The target is transcription elongation factor GreA from a Candidatus Dojkabacteria bacterium.

Target sequence: MARKKAQKDEELIQMTQASYDELVKELEFRKTTERENIAKEISAARELGDLSENHAYTVAMEKKDINENRISDLESLIKNVQIVKTSSSTSLVTIGSKVQITNLKTKKSREVTLTGSEQTEAADPSEGKVSKDSPIGSAILNARKGDIVHVKLPIGTVEYKIDKVA

Starting nanobody, numbered sequentially rather than by an antibody scheme: EVQLVESGGGLVQTGGSLRLSCTASGSISSFAAMGWYRQVPGTQYELVAGIRSDGKTKYEDSVKGRFTISRDNAKNTLYLQMNSLKPEDTGMYYCAGSTGDFGPDSWGQGTQVTVSS

Here is the predicted structure of the unmutated complex.
């Protein structure tokens, strides 16, 4: 929903300090270290890439586009954050945790159980089991009660709030 | 339960093409959306392409114009046509299906795609 800035600012995304710090850390990494690494890759590709061997240049340019798009997304997300100072950050999601998540768009809730590697504990979404390597599992691992995580799913990007961790 | 099996991966040179297939053990028409994810071991899964039951598609920015997702409900098969492949496309590709918004509810075991320089 496109809204005036004042209305968007009044509907801030609540998250823990830890979640916020991780976003800021990723943003700083992408704006500094990753940009520099990509610039070095571009420069090296130009020096090594004769006209017929421009593969490394193409890869580096695509990395640049991906990185800049992610930076833009992170900056937008971070602008709309409200830090929750309650004890909601005291419950950490770990392997074996039962986690209640709520889809912020549909307001529907579901309980999932975070399992280890897919090689030893196959994910079973119909039974609520998600592996730490799956899109949902990787997003909630090491998150805390009260955090908002976002996951790119085939239906679209979905934001989930972590309501309970057991 | 609908089980998904991917195929069509392999080794290909830069600039080449591959077509991935994902065959379901049951009807894929029950999925609200299906998609392809890729992973380099030790990294998070990345949604490469998705297709909703209403036909709308979504692509990761780095694959737009090169990859095409499609589905054939009669054959219970999801496809990913991958053209102009690049080394950064290397990874294990997984087919996924979601019946709702807590997906994916079904997840394949993956097919390896390796793009050599």
């Amino acid at each position: 929903m496109a809204r005036k800035k004042a209305q968007k600012d009044e509907e801030l995304i609540q998250m823990t300090q830890a979640s916020y710090d991780e976003l800021v850390k990723e943003l700083e990494f992408r704006k500094t270290t990753e940009r520099e690494n990509i610039a070095k890759e571009i420069s090296a590709a130009r020096e090594l890439g004769d006209l017929s061997e421009n593969h490394a240049y193409t890869v580096a340019m695509e990395k640049k586009d991906i990185n800049e798009n992610r930076i833009s997304d992170l900056e937008s997300l971070i602008k709309n954050v409200q830090i929750v100072k309650t004890s909601s950050s005291t419950s950490l999601v770990t392997i074996g945790s039962k986690v209640q998540i709520t889809n912020l768009k549909t307001k529907k809730s579901r309980e999932v159980t975070l399992t280890g590697s897919e090689q030893t504990e196959a994910a079973d979404p119909s039974e609520g089991k998600v592996s730490k390597d799956s899109p949902i599992g990787s997003a909630i691992l090491n998150a805390r009660k009260g955090d908002i995580v976002h996951v790119k799913l085939p239906i679209g990007t979905v934001e989930y709030k972590i309501d309970k961790v057991a | 339960e609908v089980q998904l099996v991917e195929s069509g991966g392999g080794l290909v040179q830069t600039g080449g093409s591959l077509r991935l297939s994902c065959t379901a053990s049951g009807s894929i028409s029950s999925f609200a959306a299906m998609g392809w994810y890729r992973q380099v071991p030790g990294t998070q899964y990345e949604l490469v392409a998705g297709i909703r039951s209403d036909g709308k598609t979504k692509y990761e920015d780095s694959v737009k114009g090169r990859f095409t997702i499609s589905r054939d409900n009669a054959k219970n098969t999801l496809y990913l046509q991958m053209n102009s492949l690049k080394p950064e496309d290397t990874g294990m590709y997984y087919c996924a299906g979601s019946t709702g918004d807590f997906g994916p509810d079904s997840w394949g075991q993956g097919t390896q795609v390796t793009v050599s320089s």

All structures and effects on binding described here are computed predictions, not laboratory measurements.

## Two changes in CDR3

What does Phe102Leu/Asp105Tyr do to the binder? Predicted affinity falls. The pair shrinks a hydrophobic side chain and trades an acid for an aromatic ring. Neither this candidate nor the starting design docks reliably, so contacts cannot explain the result. The starting design remains the incumbent, the best design so far.

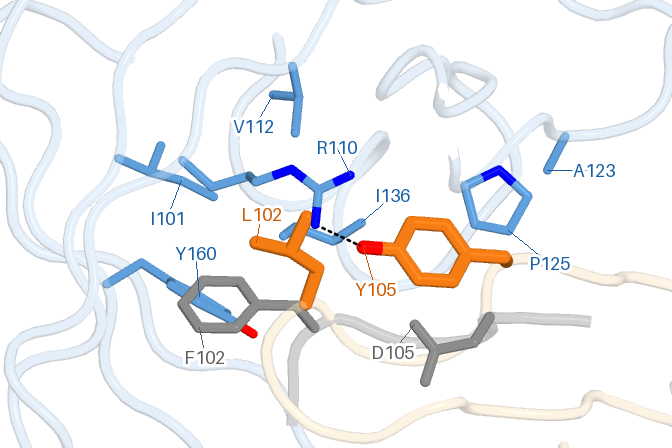
Phe102Leu/Asp105Tyr, old side chains gray and new ones orange, with target residues including Arg110, Val112 and Ile136 in blue. Only one of the repeated predictions is pictured each time, with dashes for its possible hydrogen bonds; the text counts only contacts that most of the models share.

## Asparagine at 103

How does the binder respond to Gly103Asn in CDR3? The substitution is disfavored by the calculation. It adds a polar side chain and restricts a flexible backbone, but the binding position stays uncertain, leaving the cause unknown.

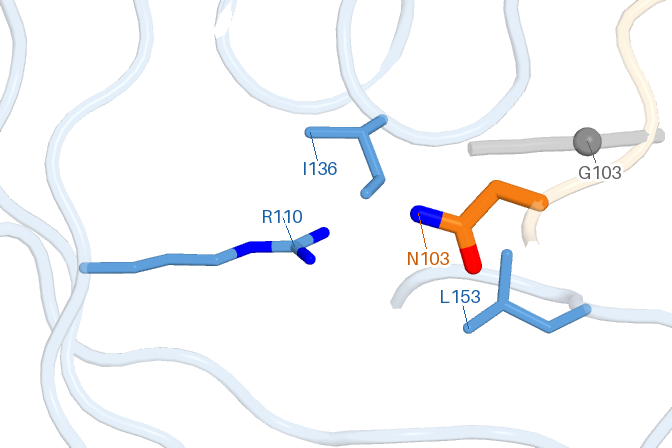
Gly103Asn with target Arg110, Ile136 and Leu153, the old binder overlaid on the new pose.

## Methionine at 52

What comes of Arg52Met in the binder's CDR2? Predicted affinity is about the same. Removing the positive charge still yields no dependable model of the complex, and Arg52 stays.

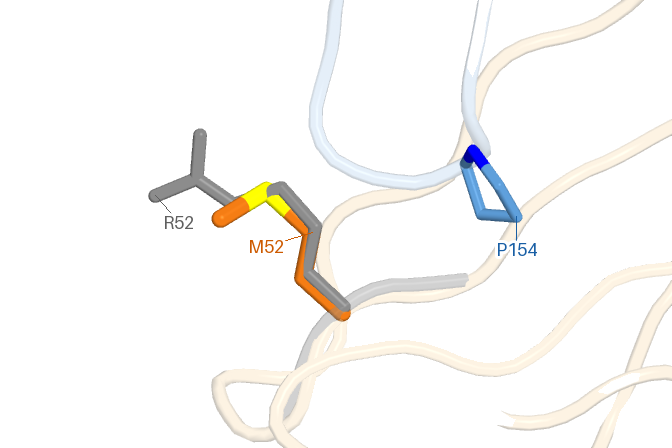
Arg52Met with target Pro154, the old binder overlaid on the new pose.

## Valine at 101

How does Asp101Val in CDR3 fare? It is expected to reduce affinity. Valine lacks aspartate's charge and side-chain hydrogen bonding, though without a settled pose no particular interaction can be blamed. The incumbent is unchanged.

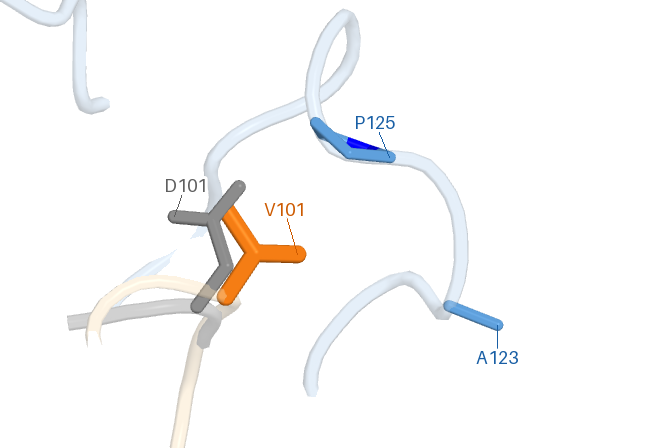
Asp101Val with target Ala123 and Pro125, the old binder overlaid on the new pose.

## Phenylalanine at 58

What happens with Lys58Phe in CDR2? Predicted affinity is far higher, and this candidate becomes the incumbent. The binder now docks in a credible position, yet Phe58 itself makes no consistent contact with the target. Replacing a flexible, charged side chain with a hydrophobic ring may help indirectly, but the contacts do not show how.

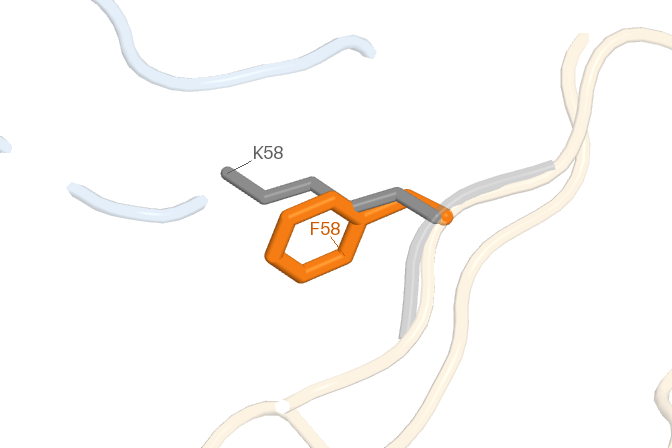
Lys58Phe, the old binder overlaid on the new pose, with no target residue near enough to draw.

## Histidine at 101

Where does Asp101His leave the design? It is inferior by the score, so Asp101 stays. In the incumbent, this aspartate hydrogen-bonds to the target's Asn103 and Thr106. Histidine keeps a backbone hydrogen bond to target Tyr160, but otherwise just rests against Thr106 and Ile155. Together with the valine result, this suggests that the polar site suits a small, acidic hydrogen-bond acceptor.

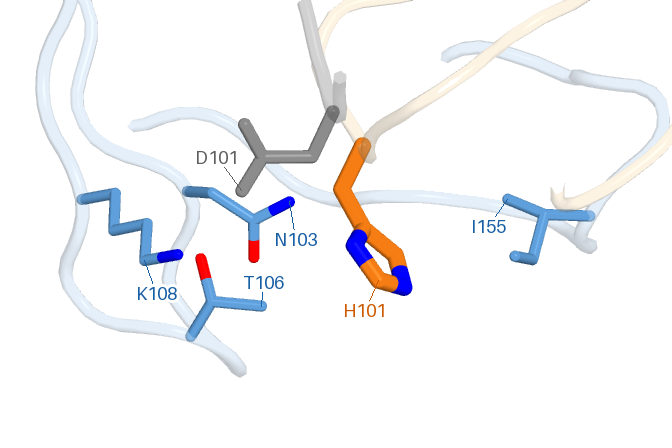
Asp101His with target Asn103, Thr106, Lys108 and Ile155.

## Threonine at 32

What is the effect of Ala32Thr in CDR1? Predicted affinity is essentially unchanged, and the substitution is not kept. Alanine has no lasting target contact, and threonine only grazes the target's Ile155. Binder Asp101 and Phe102 gain packing against target Asn103, while binder Asp105 loses it with Pro125. Position 32 appears peripheral.

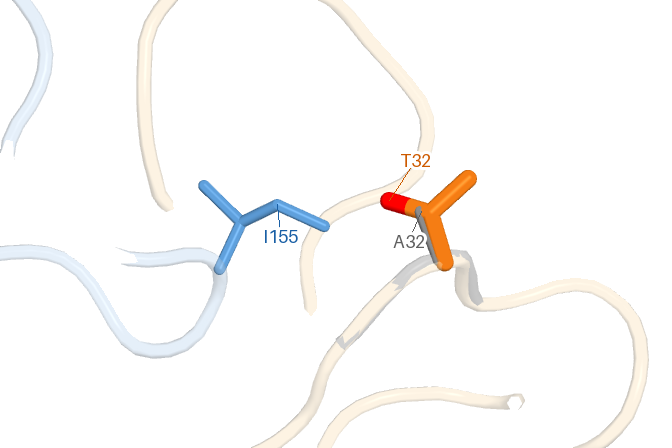
Ala32Thr with target Ile155, the old binder overlaid on the new pose.

## Glycine at 33

What about Ala33Gly, next door in CDR1? Predicted affinity rises, giving a new incumbent. Alanine packs against Pro154 and Ile155 in a target loop, whereas glycine merely brushes them. Meanwhile, binder Phe58 comes to lie on Ile155 and Gly156, and binder Leu47 loses its packing on Pro154. Removing the methyl group may let that loop settle against the aromatic ring, so less contact at one position can allow more at another.

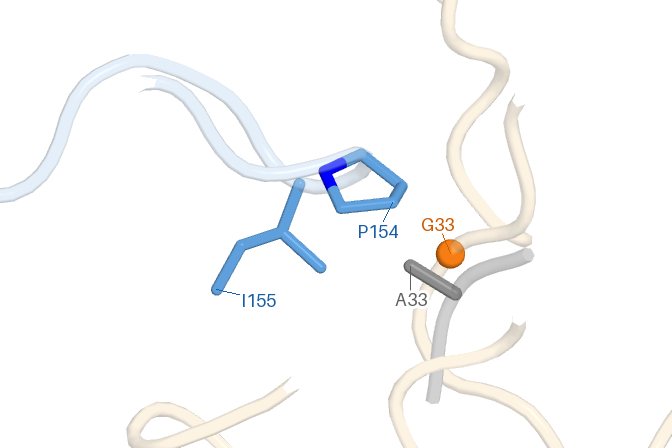
Ala33Gly with target Pro154 and Ile155.

## Positions 33 and 58

How does Gly33Arg/Phe58Ala compare? Predicted affinity is far lower, and the incumbent stands. The binder no longer finds a reliable docking position. A long, charged arginine could crowd the target's Pro154 and Ile155, while alanine removes the ring that covered Ile155 and Gly156. Either change, or both, could be responsible.

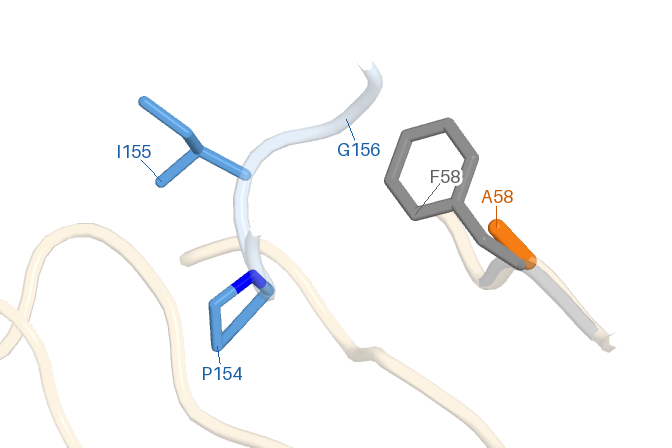
Phe58Ala with target Pro154, Ile155 and Gly156, the candidate overlaid on the incumbent's pose.

## Positions 99 and 103

What follows from Thr99Lys/Gly103Asn in CDR3? The pair is expected to enhance affinity, and both substitutions enter the incumbent. Neither threonine nor lysine at 99 holds a target contact. At 103, glycine only skims the target's Ile136 and Leu153, whereas asparagine packs on Ile136 and hydrogen-bonds to its backbone and to Ser134.

Binder Asp101 gains a salt bridge with target Arg110 and a further hydrogen bond to Tyr160, and binder Ser98 meets Pro154. Losses include the hydrogen bonds from Asp101 to target Thr106 and from binder Gln44 to Ser138.

Gly103Asn alone was disfavored in the starting design, so its value may depend on an established pose or on Lys99. Neither substitution can take sole credit.

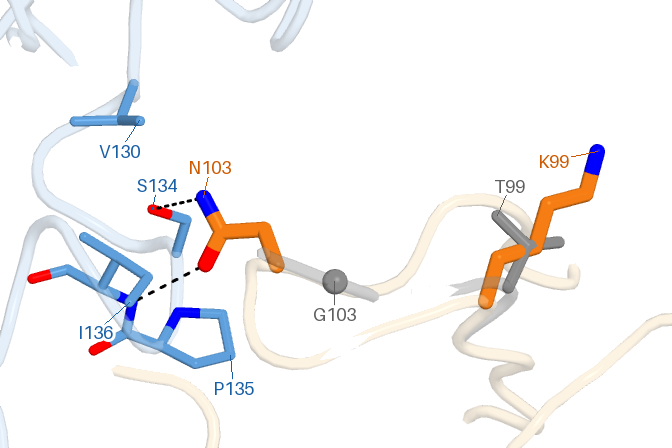
Thr99Lys/Gly103Asn with target Val130, Ser134, Pro135 and Ile136, the old binder overlaid on the new pose.

## Asparagine at 104

How does the calculation treat Pro104Asn in CDR3? Predicted affinity falls sharply, so Pro104 stays. Proline packs against the target's Pro135, while asparagine makes only glancing contact there and with Pro125, Leu153 and Pro154. Despite some new contacts elsewhere, binder Phe58 loses Ile155, Ser98 loses Pro154, and Asp101 trades its hydrogen bond to target Asn103 for a backbone one. Proline probably supplies both a nonpolar surface and the rigidity that positions CDR3.

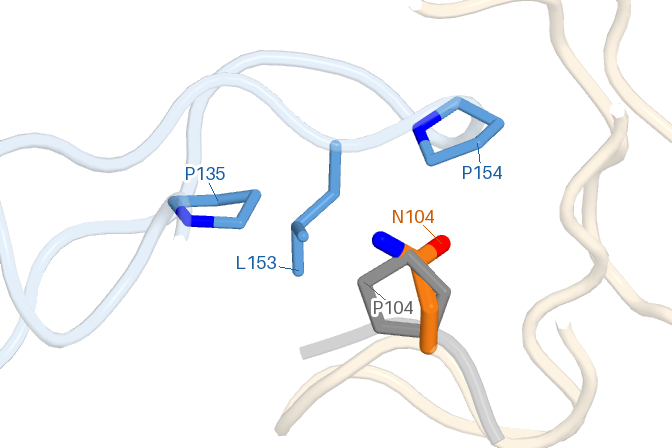
Pro104Asn with target Pro135, Leu153 and Pro154, the old binder overlaid on the new pose.

## Tryptophan at 103

What does Asn103Trp do in the binder's CDR3? It is strongly disfavored by the calculation and is not kept. Tryptophan spreads across the target's Arg110, Val112, Pro125 and Ile136, but gives up the hydrogen bonds to Ser134 and the Ile136 backbone. The salt bridges from binder Asp101 to Arg110 and binder Glu60 to Lys152 also vanish. Broader packing and new hydrogen bonds elsewhere apparently cannot repay these losses.

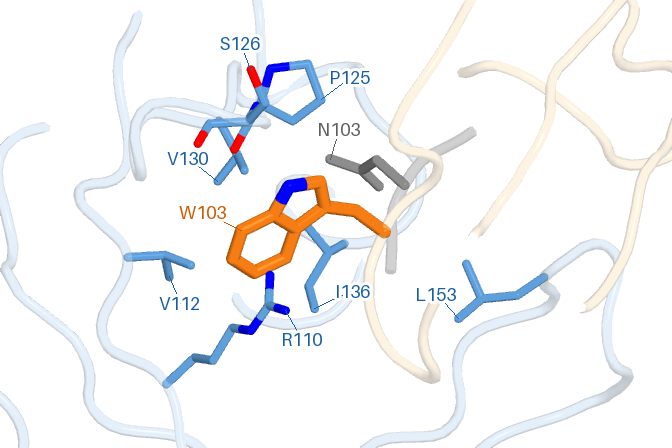
Asn103Trp with target Arg110, Val112, Pro125 and Ile136.

## Methionine at 103

And the binder's Asn103Met? Predicted affinity is much lower than the incumbent's. Methionine lies against the target's Val130, Ser134, Pro135 and Ile136 without asparagine's hydrogen bonds. Binder Phe102 loses Val130, Pro104 loses Pro135, and Asp101 swaps a hydrogen bond with Tyr160 for one with Thr106. Since even a flexible side chain fares poorly, lost polar contacts seem to matter as well as size.

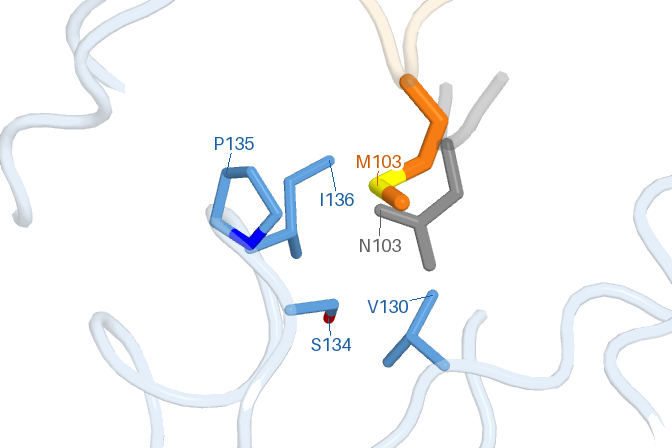
Asn103Met with target Val130, Ser134, Pro135 and Ile136.

## Tyrosine at 103

How does the binder fare with Asn103Tyr? It is far inferior by the score, and asparagine stays. Tyrosine packs on the target's Val112, Pro125 and Ile136, but its hydroxyl replaces neither of asparagine's hydrogen bonds. Binder Phe102 gains packing, while Asp101 loses its Arg110 salt bridge and a Tyr160 hydrogen bond. A polar group evidently needs the right reach to be useful here.

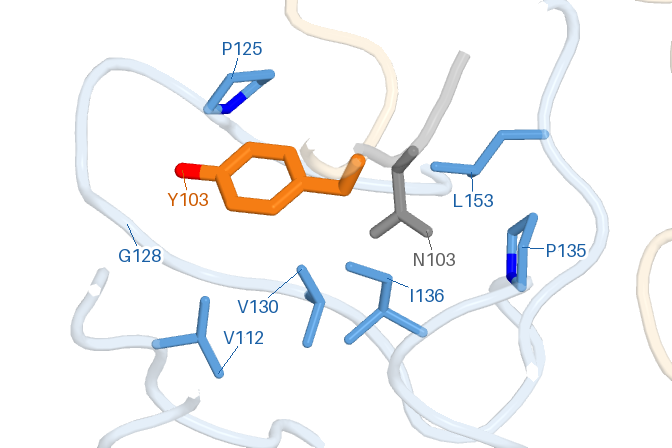
Asn103Tyr with target Val112, Pro125, Val130 and Ile136.

## Positions 58 and 103

What results from Phe58Leu/Asn103Gln in the binder? Predicted affinity is lower, and neither substitution is kept. Glutamine preserves the hydrogen bonds to target Ser134 and the Ile136 backbone, which may be why the drop is smaller than with tryptophan, methionine or tyrosine. Leucine only brushes the target loop from Leu153 to Gly156, where phenylalanine packed. Binder Asp101 also loses its Arg110 salt bridge and a Tyr160 hydrogen bond. The smaller residue at 58, the longer amide at 103, or both may account for the decline.

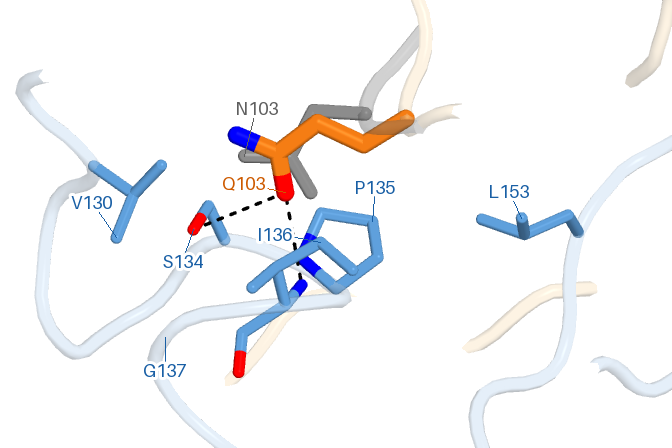
Asn103Gln with target Val130, Ser134, Pro135 and Ile136.

## The resulting design

The best design carries Ala33Gly/Lys58Phe/Thr99Lys/Gly103Asn. Its predicted affinity is far higher than that of the starting design, and its interface is modelled with confidence.

Final sequence: EVQLVESGGGLVQTGGSLRLSCTASGSISSFAGMGWYRQVPGTQYELVAGIRSDGKTFYEDSVKGRFTISRDNAKNTLYLQMNSLKPEDTGMYYCAGSKGDFNPDSWGQGTQVTVSS

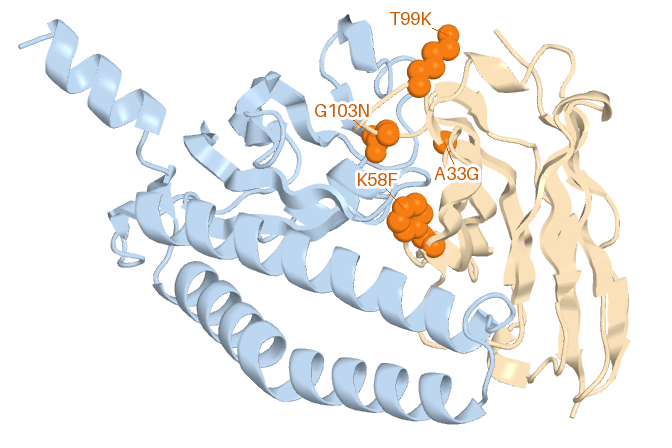
The final complex, with the target pale blue, the binder pale orange and the side chains that differ from the start as orange spheres.

## What GreA wants from a binder

The predictions favor a CDR3 that combines well-placed polar groups with nonpolar packing. Binder position 101 suits aspartate, which pairs with target Arg110 and hydrogen-bonds to the target's Asn103 and Tyr160. In the docked design, binder position 103 suits a short amide that reaches Ser134 and the Ile136 backbone. Proline at 104 covers target Pro135, and Phe102, never varied alone, lies on Arg110, Val112, Val130 and Ile136.

Against the target loop from Pro154 to Gly156, the calculations favor an aromatic ring at binder position 58 and glycine at 33. Binder Arg52 and Ser98 also pack on this loop. Untested framework residues complete the modelled interface: Tyr37 and Trp107 rest on target Pro135, Leu47 packs on Lys152 and Leu153, and Glu60 forms a salt bridge with Lys152.

The predictions argue against replacing Asp101 or Pro104, putting large or hydrophobic side chains at 103, and combining bulk at 33 with loss of the ring at 58. Extra packing is expected to be a poor trade when it costs the hydrogen bonds and salt bridges that anchor CDR3.